# Mutating a nanobody against dimethylarginine dimethylaminohydrolase

The target is N(G),N(G)-dimethylarginine dimethylaminohydrolase.

Target sequence: MKFNRAIVREPGRSLIDGLTSLDLGRPDYETALRQHRAYVAAMQRCGLEVIVLPPDEAHPDSTFVEDVALLTRNGAIITRPGAPSRRGETAGMAGVLSSYFDRIERIEPPGTIDGGDIMKVGDHFYIGLSRRTNEAGARQMIAHLEGMGLSGSTIPVDKVLHLKTGVSYLERNVMAVSGEFVGHPAFDGFHILVLPEDEPYAAGCTWFNERVFMPAGFPKSRRLIASAGYEVVALEMSEFQKLEGGLGCLSLRF

Starting nanobody, numbered sequentially along the chain: EVQLVESGGGLVQPGGSLRLSCAASGFTLSRLNVIGWVRRAPGKGEELVARLNFLFDSTSYADSVKGRFTISADISKNTAYLQMNSLRVEDTAVYYCARIINAVEGEEIEYDYWGQGTLVTVSS

This is the structural model for those sequences.
Amino acid sequence: MKFNRAIVREPGRSLIDGLTSLDLGRPDYETALRQHRAYVAAMQRCGLEVIVLPPDEAHPDSTFVEDVALLTRNGAIITRPGAPSRRGETAGMAGVLSSYFDRIERIEPPGTIDGGDIMKVGDHFYIGLSRRTNEAGARQMIAHLEGMGLSGSTIPVDKVLHLKTGVSYLERNVMAVSGEFVGHPAFDGFHILVLPEDEPYAAGCTWFNERVFMPAGFPKSRRLIASAGYEVVALEMSEFQKLEGGLGCLSLRF
Amino acid sequence: EVQLVESGGGLVQPGGSLRLSCAASGFTLSRLNVIGWVRRAPGKGEELVARLNFLFDSTSYADSVKGRFTISADISKNTAYLQMNSLRVEDTAVYYCARIINAVEGEEIEYDYWGQGTLVTVSS
Repeated sequence: MKFNRAIVREPGRSLIDGLTSLDLGRPDYETALRQHRAYVAAMQRCGLEVIVLPPDEAHPDSTFVEDVALLTRNGAIITRPGAPSRRGETAGMAGVLSSYFDRIERIEPPGTIDGGDIMKVGDHFYIGLSRRTNEAGARQMIAHLEGMGLSGSTIPVDKVLHLKTGVSYLERNVMAVSGEFVGHPAFDGFHILVLPEDEPYAAGCTWFNERVFMPAGFPKSRRLIASAGYEVVALEMSEFQKLEGGLGCLSLRF
Repeated sequence: EVQLVESGGGLVQPGGSLRLSCAASGFTLSRLNVIGWVRRAPGKGEELVARLNFLFDSTSYADSVKGRFTISADISKNTAYLQMNSLRVEDTAVYYCARIINAVEGEEIEYDYWGQGTLVTVSS
């Protein structure tokens, strides 16, 4: 998969009030901003044109743009985030996406779905049924995907926030998995990189044009991914980790 | 147990050719591996001369050997090769087959398994 562009949203000062079930402390805004800028610079070094949206101070979690849309080769689908406080983040996304996509669809009530629950594997999309993504949201998303010549299926997510919190598709029929997804029968046809039990956050790694971005500070996972043949870019992610956000969560890639 | 066993070294005149072999056991060379050839001359450091990435089916070479050396593999024999042509006196070294931890931006390449090495001597 080759990406030419990414959409990101710069974190706002309100980031410190973002949603989390973790007890890792509050994010430091200045540190988060530096980490975000390093992430943007790394994408640019991989040849992506990066569209940087301004901070949305009304929505503390708005820097996690992956959750508010799904981008496909045949159109875009604006989600309806599961957390009520995040539902306003979709305002204005149709305007942004209309510069790049002719077809824009939406998820409607009572459906909810976060983009972090959607894992693209070629033309098939695995959709996590989580606390953020309900059956109605998943069904609507699958219907939109089928209308675009694509397919989808559902997987229960019981312990982590999103499907992609615990599993990442790294292209070439390879998945990095952690926790509840280790040994999962839906993934029997893939080459599995089982991440160390003490490094579950590293499952939030992301493919960028033959490179894998991963969080810094996870040497066992880094060694595993690099030894498989990937070029690795390790990025400081500590402040987004406090909010249960991974590298893929910070961008929409197309 | 992971093992890499090199063979094919020897004495050769400048301009000659040799083919080194690296028989792997304890793992399968296909997919999810990077294999390379590293050489060490007396009194000198290590030089990675050739690399084969099975995940992306790609090769790379040190500038010192580019155009003269070719890395390849025969998956059915679980064996990697280094074809060395147009050999020069400065190619004299012990050659090791190694399994490579691929590039991490800003860091040096690491190796997790090494063979015992095979000596190549280029002299008239």

All structures and changes in binding described here come from computation, not measurement.

## Asn53His

Asn53His, in the binder's CDR2, is expected to give a much weaker binder than the starting design, our initial baseline. Asn53 rests against target Gly229 and hydrogen-bonds to its backbone. With histidine, the nanobody cannot be placed reliably on the target. Glycine allows a close approach, which may leave little room for a ring.

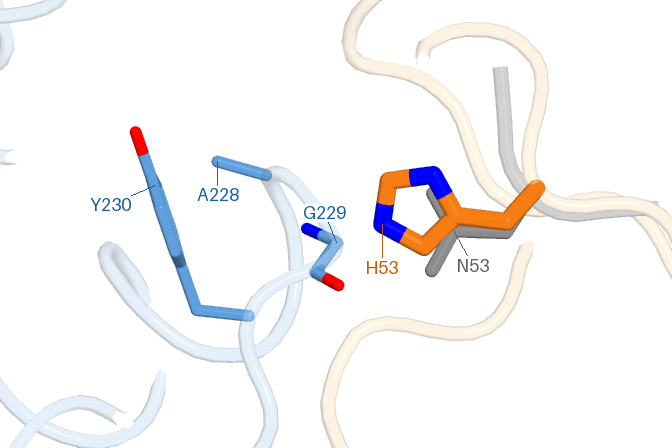
Asn53His laid onto the baseline pose, with the old side chain gray, the new one orange, and target Ala228, Gly229 and Tyr230 blue. The close-ups each come from a single predicted structure, whose polar contacts are dashed; the text counts only contacts that most of the models share.

## Asn53Tyr

With Asn53Tyr, computed binding goes down sharply. Again, no dependable binding arrangement emerges. Tyrosine can donate a hydrogen bond, but its hydroxyl lies much farther out than asparagine's amide, probably too far to meet the backbone of target Gly229.

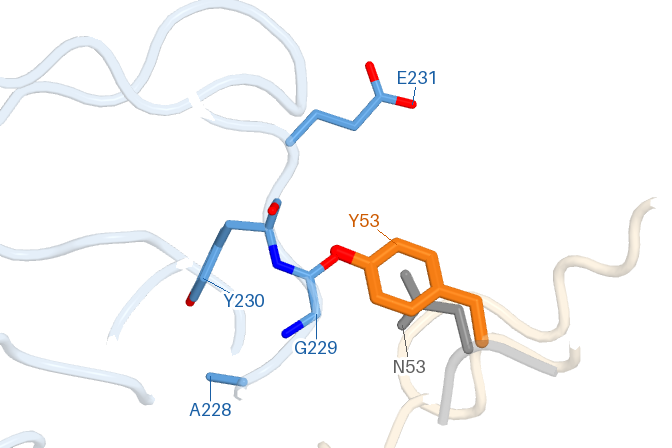
Asn53Tyr laid onto the baseline pose, beside target Ala228, Gly229, Tyr230 and Glu231.

## Arg31Gly

Arg31Gly, in CDR1, is predicted to be damaging. The arginine only grazes target His191, and glycine makes no lasting contact. Elsewhere, binder Leu55 gains a backbone hydrogen bond to target Arg172, while binder Asn102 loses its packing against target Tyr230. These mixed changes do not clearly explain the result, though glycine may loosen the loop.

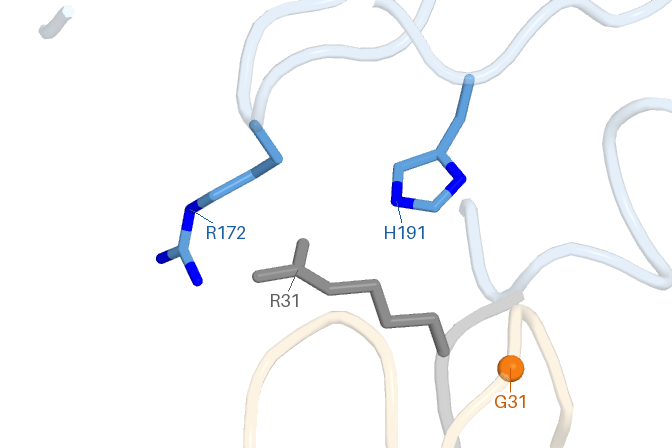
Arg31Gly with target Arg172 and His191.

## Asn53Ser

The modelled interaction gets much weaker with Asn53Ser. The nanobody's placement becomes uncertain, and bulk cannot be blamed because serine is small. Taken together, histidine, tyrosine and serine suggest that the backbone of target Gly229 calls for asparagine's particular reach and hydrogen-bonding geometry.

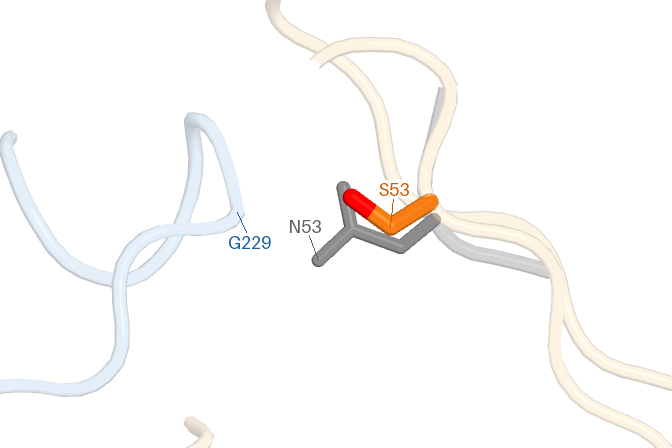
Asn53Ser with target Gly229.

## Phe56Gln

Phe56Gln, also in CDR2, is predicted to be severely damaging. The baseline's phenylalanine lies against target Arg172, Trp207, Glu210 and Tyr230, whereas the variant has no trustworthy pose. A flexible, polar glutamine is probably a poor substitute for a flat ring among aromatic neighbors and an arginine.

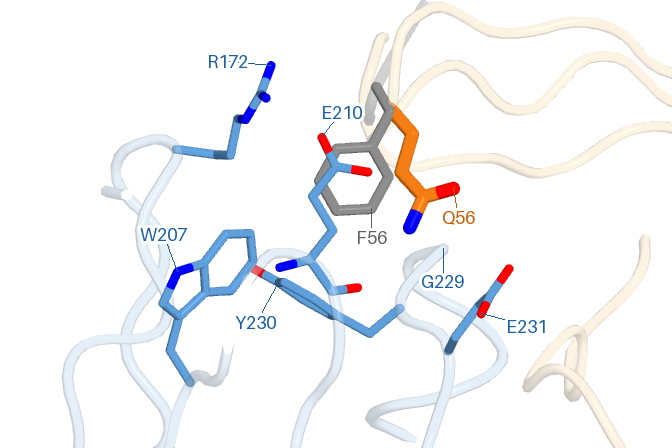
Phe56Gln laid onto the baseline pose, among target Arg172, Trp207, Glu210 and Tyr230.

## Ala103Tyr

Computed binding goes down steeply with Ala103Tyr, in CDR3. Alanine's backbone hydrogen-bonds to that of Val232, in a target strand, but tyrosine holds no consistent contact. Its neighbors suffer too: binder Ile101 leaves target Ala226, and binder Asn102 loses its hydrogen bonds to target Ala226 and Gly229. The large ring plausibly pushes this stretch of loop away.

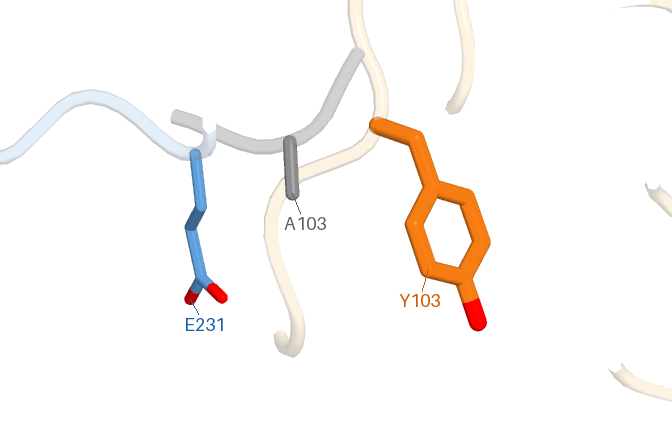
Ala103Tyr with target Glu231.

## Ile101Gln

The CDR3 variant Ile101Gln is expected to be a weaker binder, so the starting design remains the baseline. Both side chains lie against Arg223 and Ala226 on a target helix, and the contacts alone do not explain the difference. Isoleucine may cover these nonpolar surfaces better, while glutamine pays a price for shedding water.

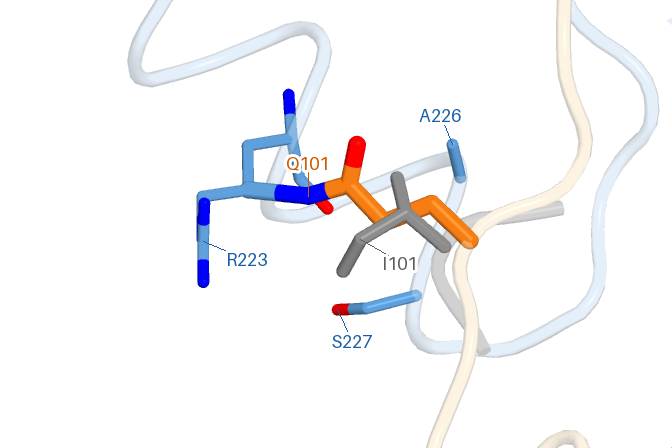
Ile101Gln with target Arg223, Ala226 and Ser227.

## Asn102Met

Asn102Met, in CDR3, is predicted to be advantageous and joins the baseline. Asparagine's hydrogen bond to the backbone of target Gly229 disappears, but the backbone-to-backbone bond with target Ala226 survives. Methionine still touches target Gly229 and Tyr230 and now reaches Glu231. The wider packing of this long, flexible side chain apparently outweighs the lost hydrogen bond.

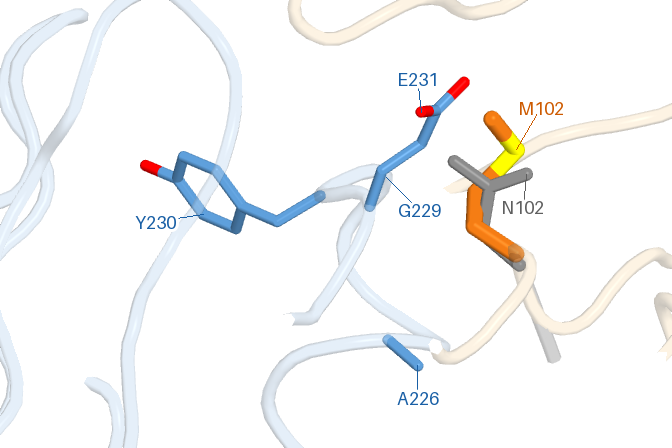
Asn102Met with target Ala226, Gly229, Tyr230 and Glu231.

## Glu110Tyr

On the Met102 baseline, the CDR3 mutation Glu110Tyr makes the modelled interaction much weaker. Glutamate forms a salt bridge with target Arg223, whereas neutral tyrosine finds no stable partner. A bridge between binder Glu105 and target Arg211 also goes. Negative charge seems important beside this arginine-bearing helix.

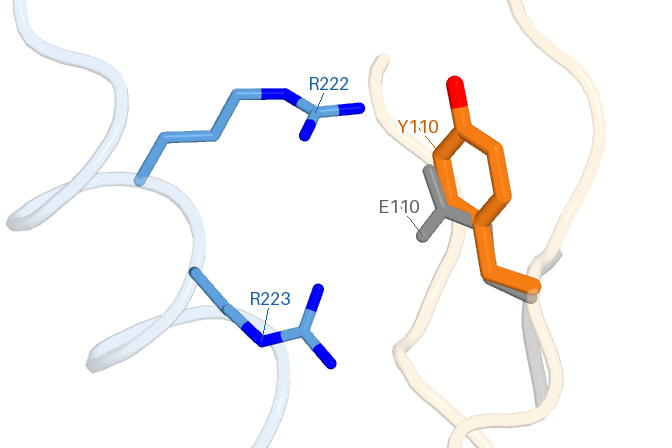
Glu110Tyr with target Arg222 and Arg223.

## Ala103Ile

With Ala103Ile, computed binding goes down. Isoleucine keeps the backbone bond to target Val232 and adds packing against Glu231. Binder Leu55, Ser58 and Ile101 even gain hydrogen bonds to target Arg172, Glu210 and Ser227, respectively. However, binder Leu55, Phe56 and Ile101 lose their respective packing against target Gly229, Trp207 and Arg223. As with tyrosine, extra bulk here appears to disturb the surrounding fit, so alanine stays.

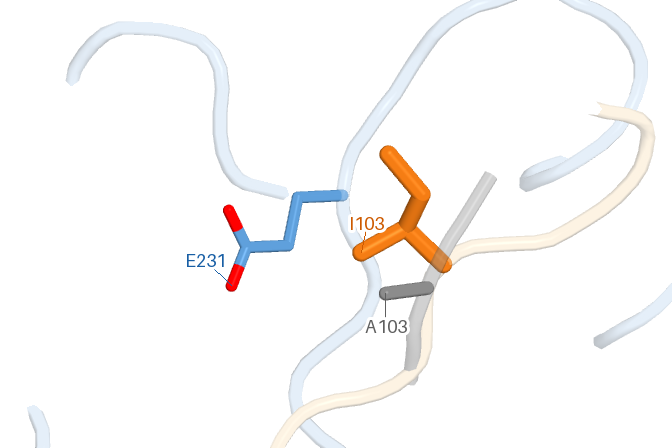
Ala103Ile with target Glu231.

## Met102Phe

The Met102Phe variant is expected to be a far weaker binder. Phenylalanine gives up methionine's contacts with target Gly229, Tyr230 and Glu231 and lies against Arg222 and Arg223 instead. The loop's backbone bonds to target Ala226 and Val232 vanish, as does binder Ile101's packing against target Arg223 and Ala226. A rigid ring probably cannot fit where asparagine and methionine do.

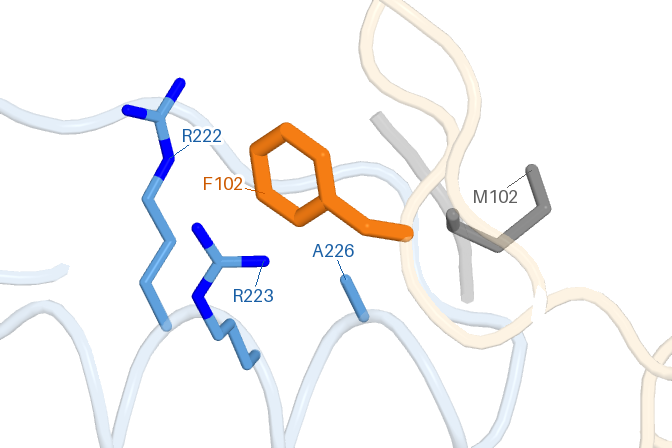
Met102Phe with the old binder laid onto the new pose, beside target Arg222, Arg223 and Ala226.

## Phe56Ile

Phe56Ile is predicted to be highly damaging. Without the ring that nestles against target Arg172, Trp207 and Tyr230, the complex has no well-defined arrangement. Since greasy isoleucine and polar glutamine both fare badly, this site likely needs a broad aromatic face, beyond hydrophobicity alone.

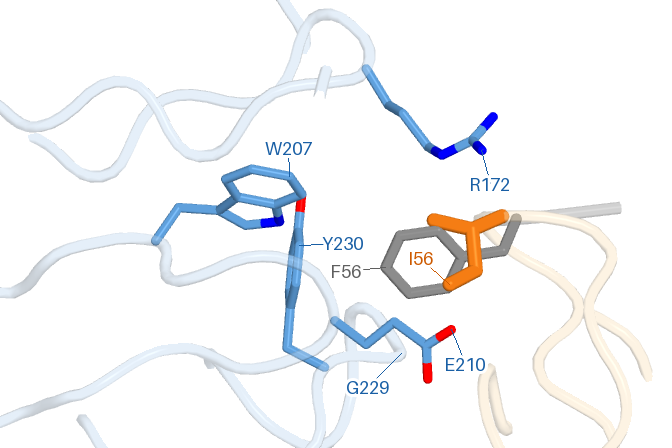
Phe56Ile with target Arg172, Trp207, Glu210, Gly229 and Tyr230.

## Val104Thr

The modelled interaction gets stronger with Val104Thr, in CDR3, and the mutation is carried forward. Threonine has nearly valine's shape and preserves its packing against target Arg222 and Val232, while adding a hydrogen bond to Arg222. That arginine switches its salt bridge from binder Glu107 to Glu110, and binder Met102 gains packing against target Ala226. The new hydroxyl is a plausible source of the gain, although these rearrangements may contribute.

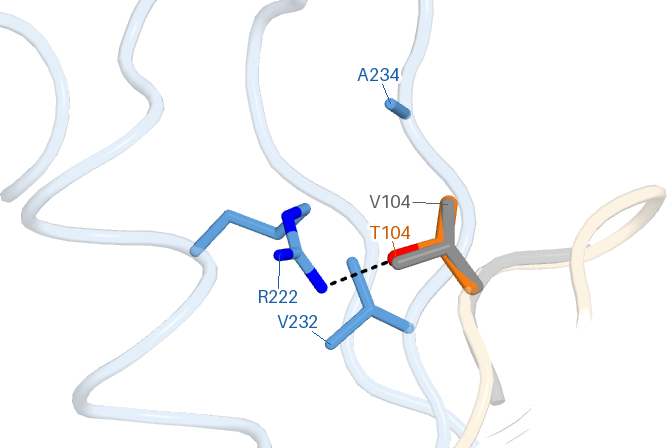
Val104Thr with target Arg222, Val232 and Ala234.

## Glu110Asp

Glu110Asp is predicted to be tolerated, with binding about unchanged, and the baseline keeps glutamate. Glu110 now bridges to target Arg222 and Arg223, while the shorter aspartate pairs only with Arg223. Set beside the tyrosine result, this suggests that the charge pairing with Arg223 matters more than side-chain length.

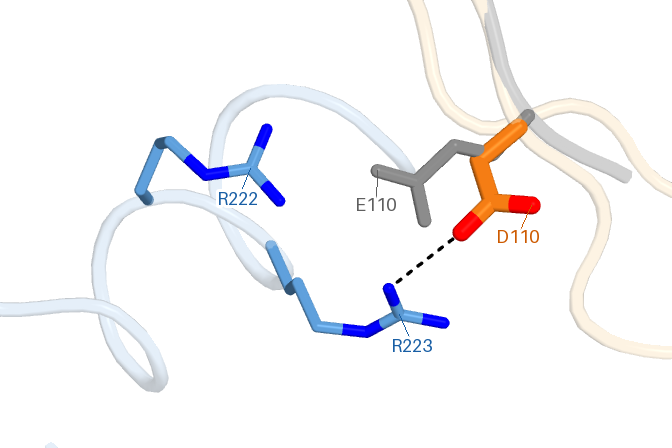
Glu110Asp with target Arg222 and Arg223.

## The resulting design

The best design overall is Asn102Met/Val104Thr, which has a confidently modelled interface and is expected to be a much stronger binder than the starting nanobody.

Its sequence: EVQLVESGGGLVQPGGSLRLSCAASGFTLSRLNVIGWVRRAPGKGEELVARLNFLFDSTSYADSVKGRFTISADISKNTAYLQMNSLRVEDTAVYYCARIIMATEGEEIEYDYWGQGTLVTVSS

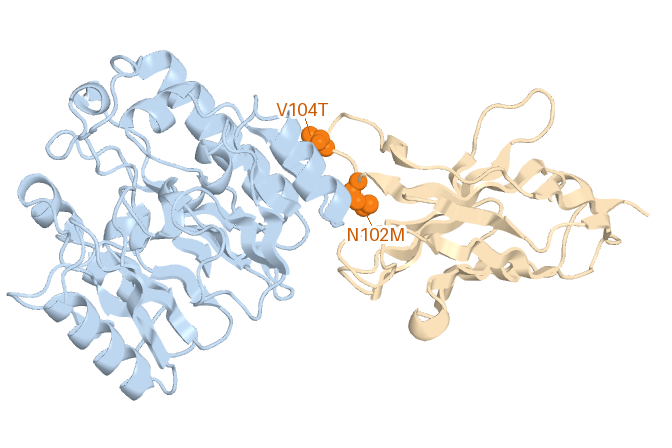
The whole complex, with the target pale blue, the binder pale orange and the Asn102Met/Val104Thr side chains as orange spheres.

## What this target wants

The predictions favor a binder that follows the target's helix, loop and strand from Arg222 to Val233. In CDR2, they favor Asn53 against the backbone of target Gly229, and aromatic Phe56 against target Arg172, Trp207 and Tyr230.

In CDR3, they favor nonpolar Ile101, flexible Met102, small Ala103 and hydroxyl-bearing Thr104, with backbone hydrogen bonds to target Ala226 and Val232 intact. Either acidic residue at binder position 110 suits target Arg223. Binder Glu105 pairs with target Arg45 and Arg211, and binder Leu32 and Leu55 add packing, though these positions remain untested.

The predictions argue against replacing binder Asn53 or Phe56, and against glycine at 31, glutamine at 101, a rigid ring at 102, bulk at 103 or loss of charge at 110. They favor added contacts that leave the existing backbone pairing and packing in place.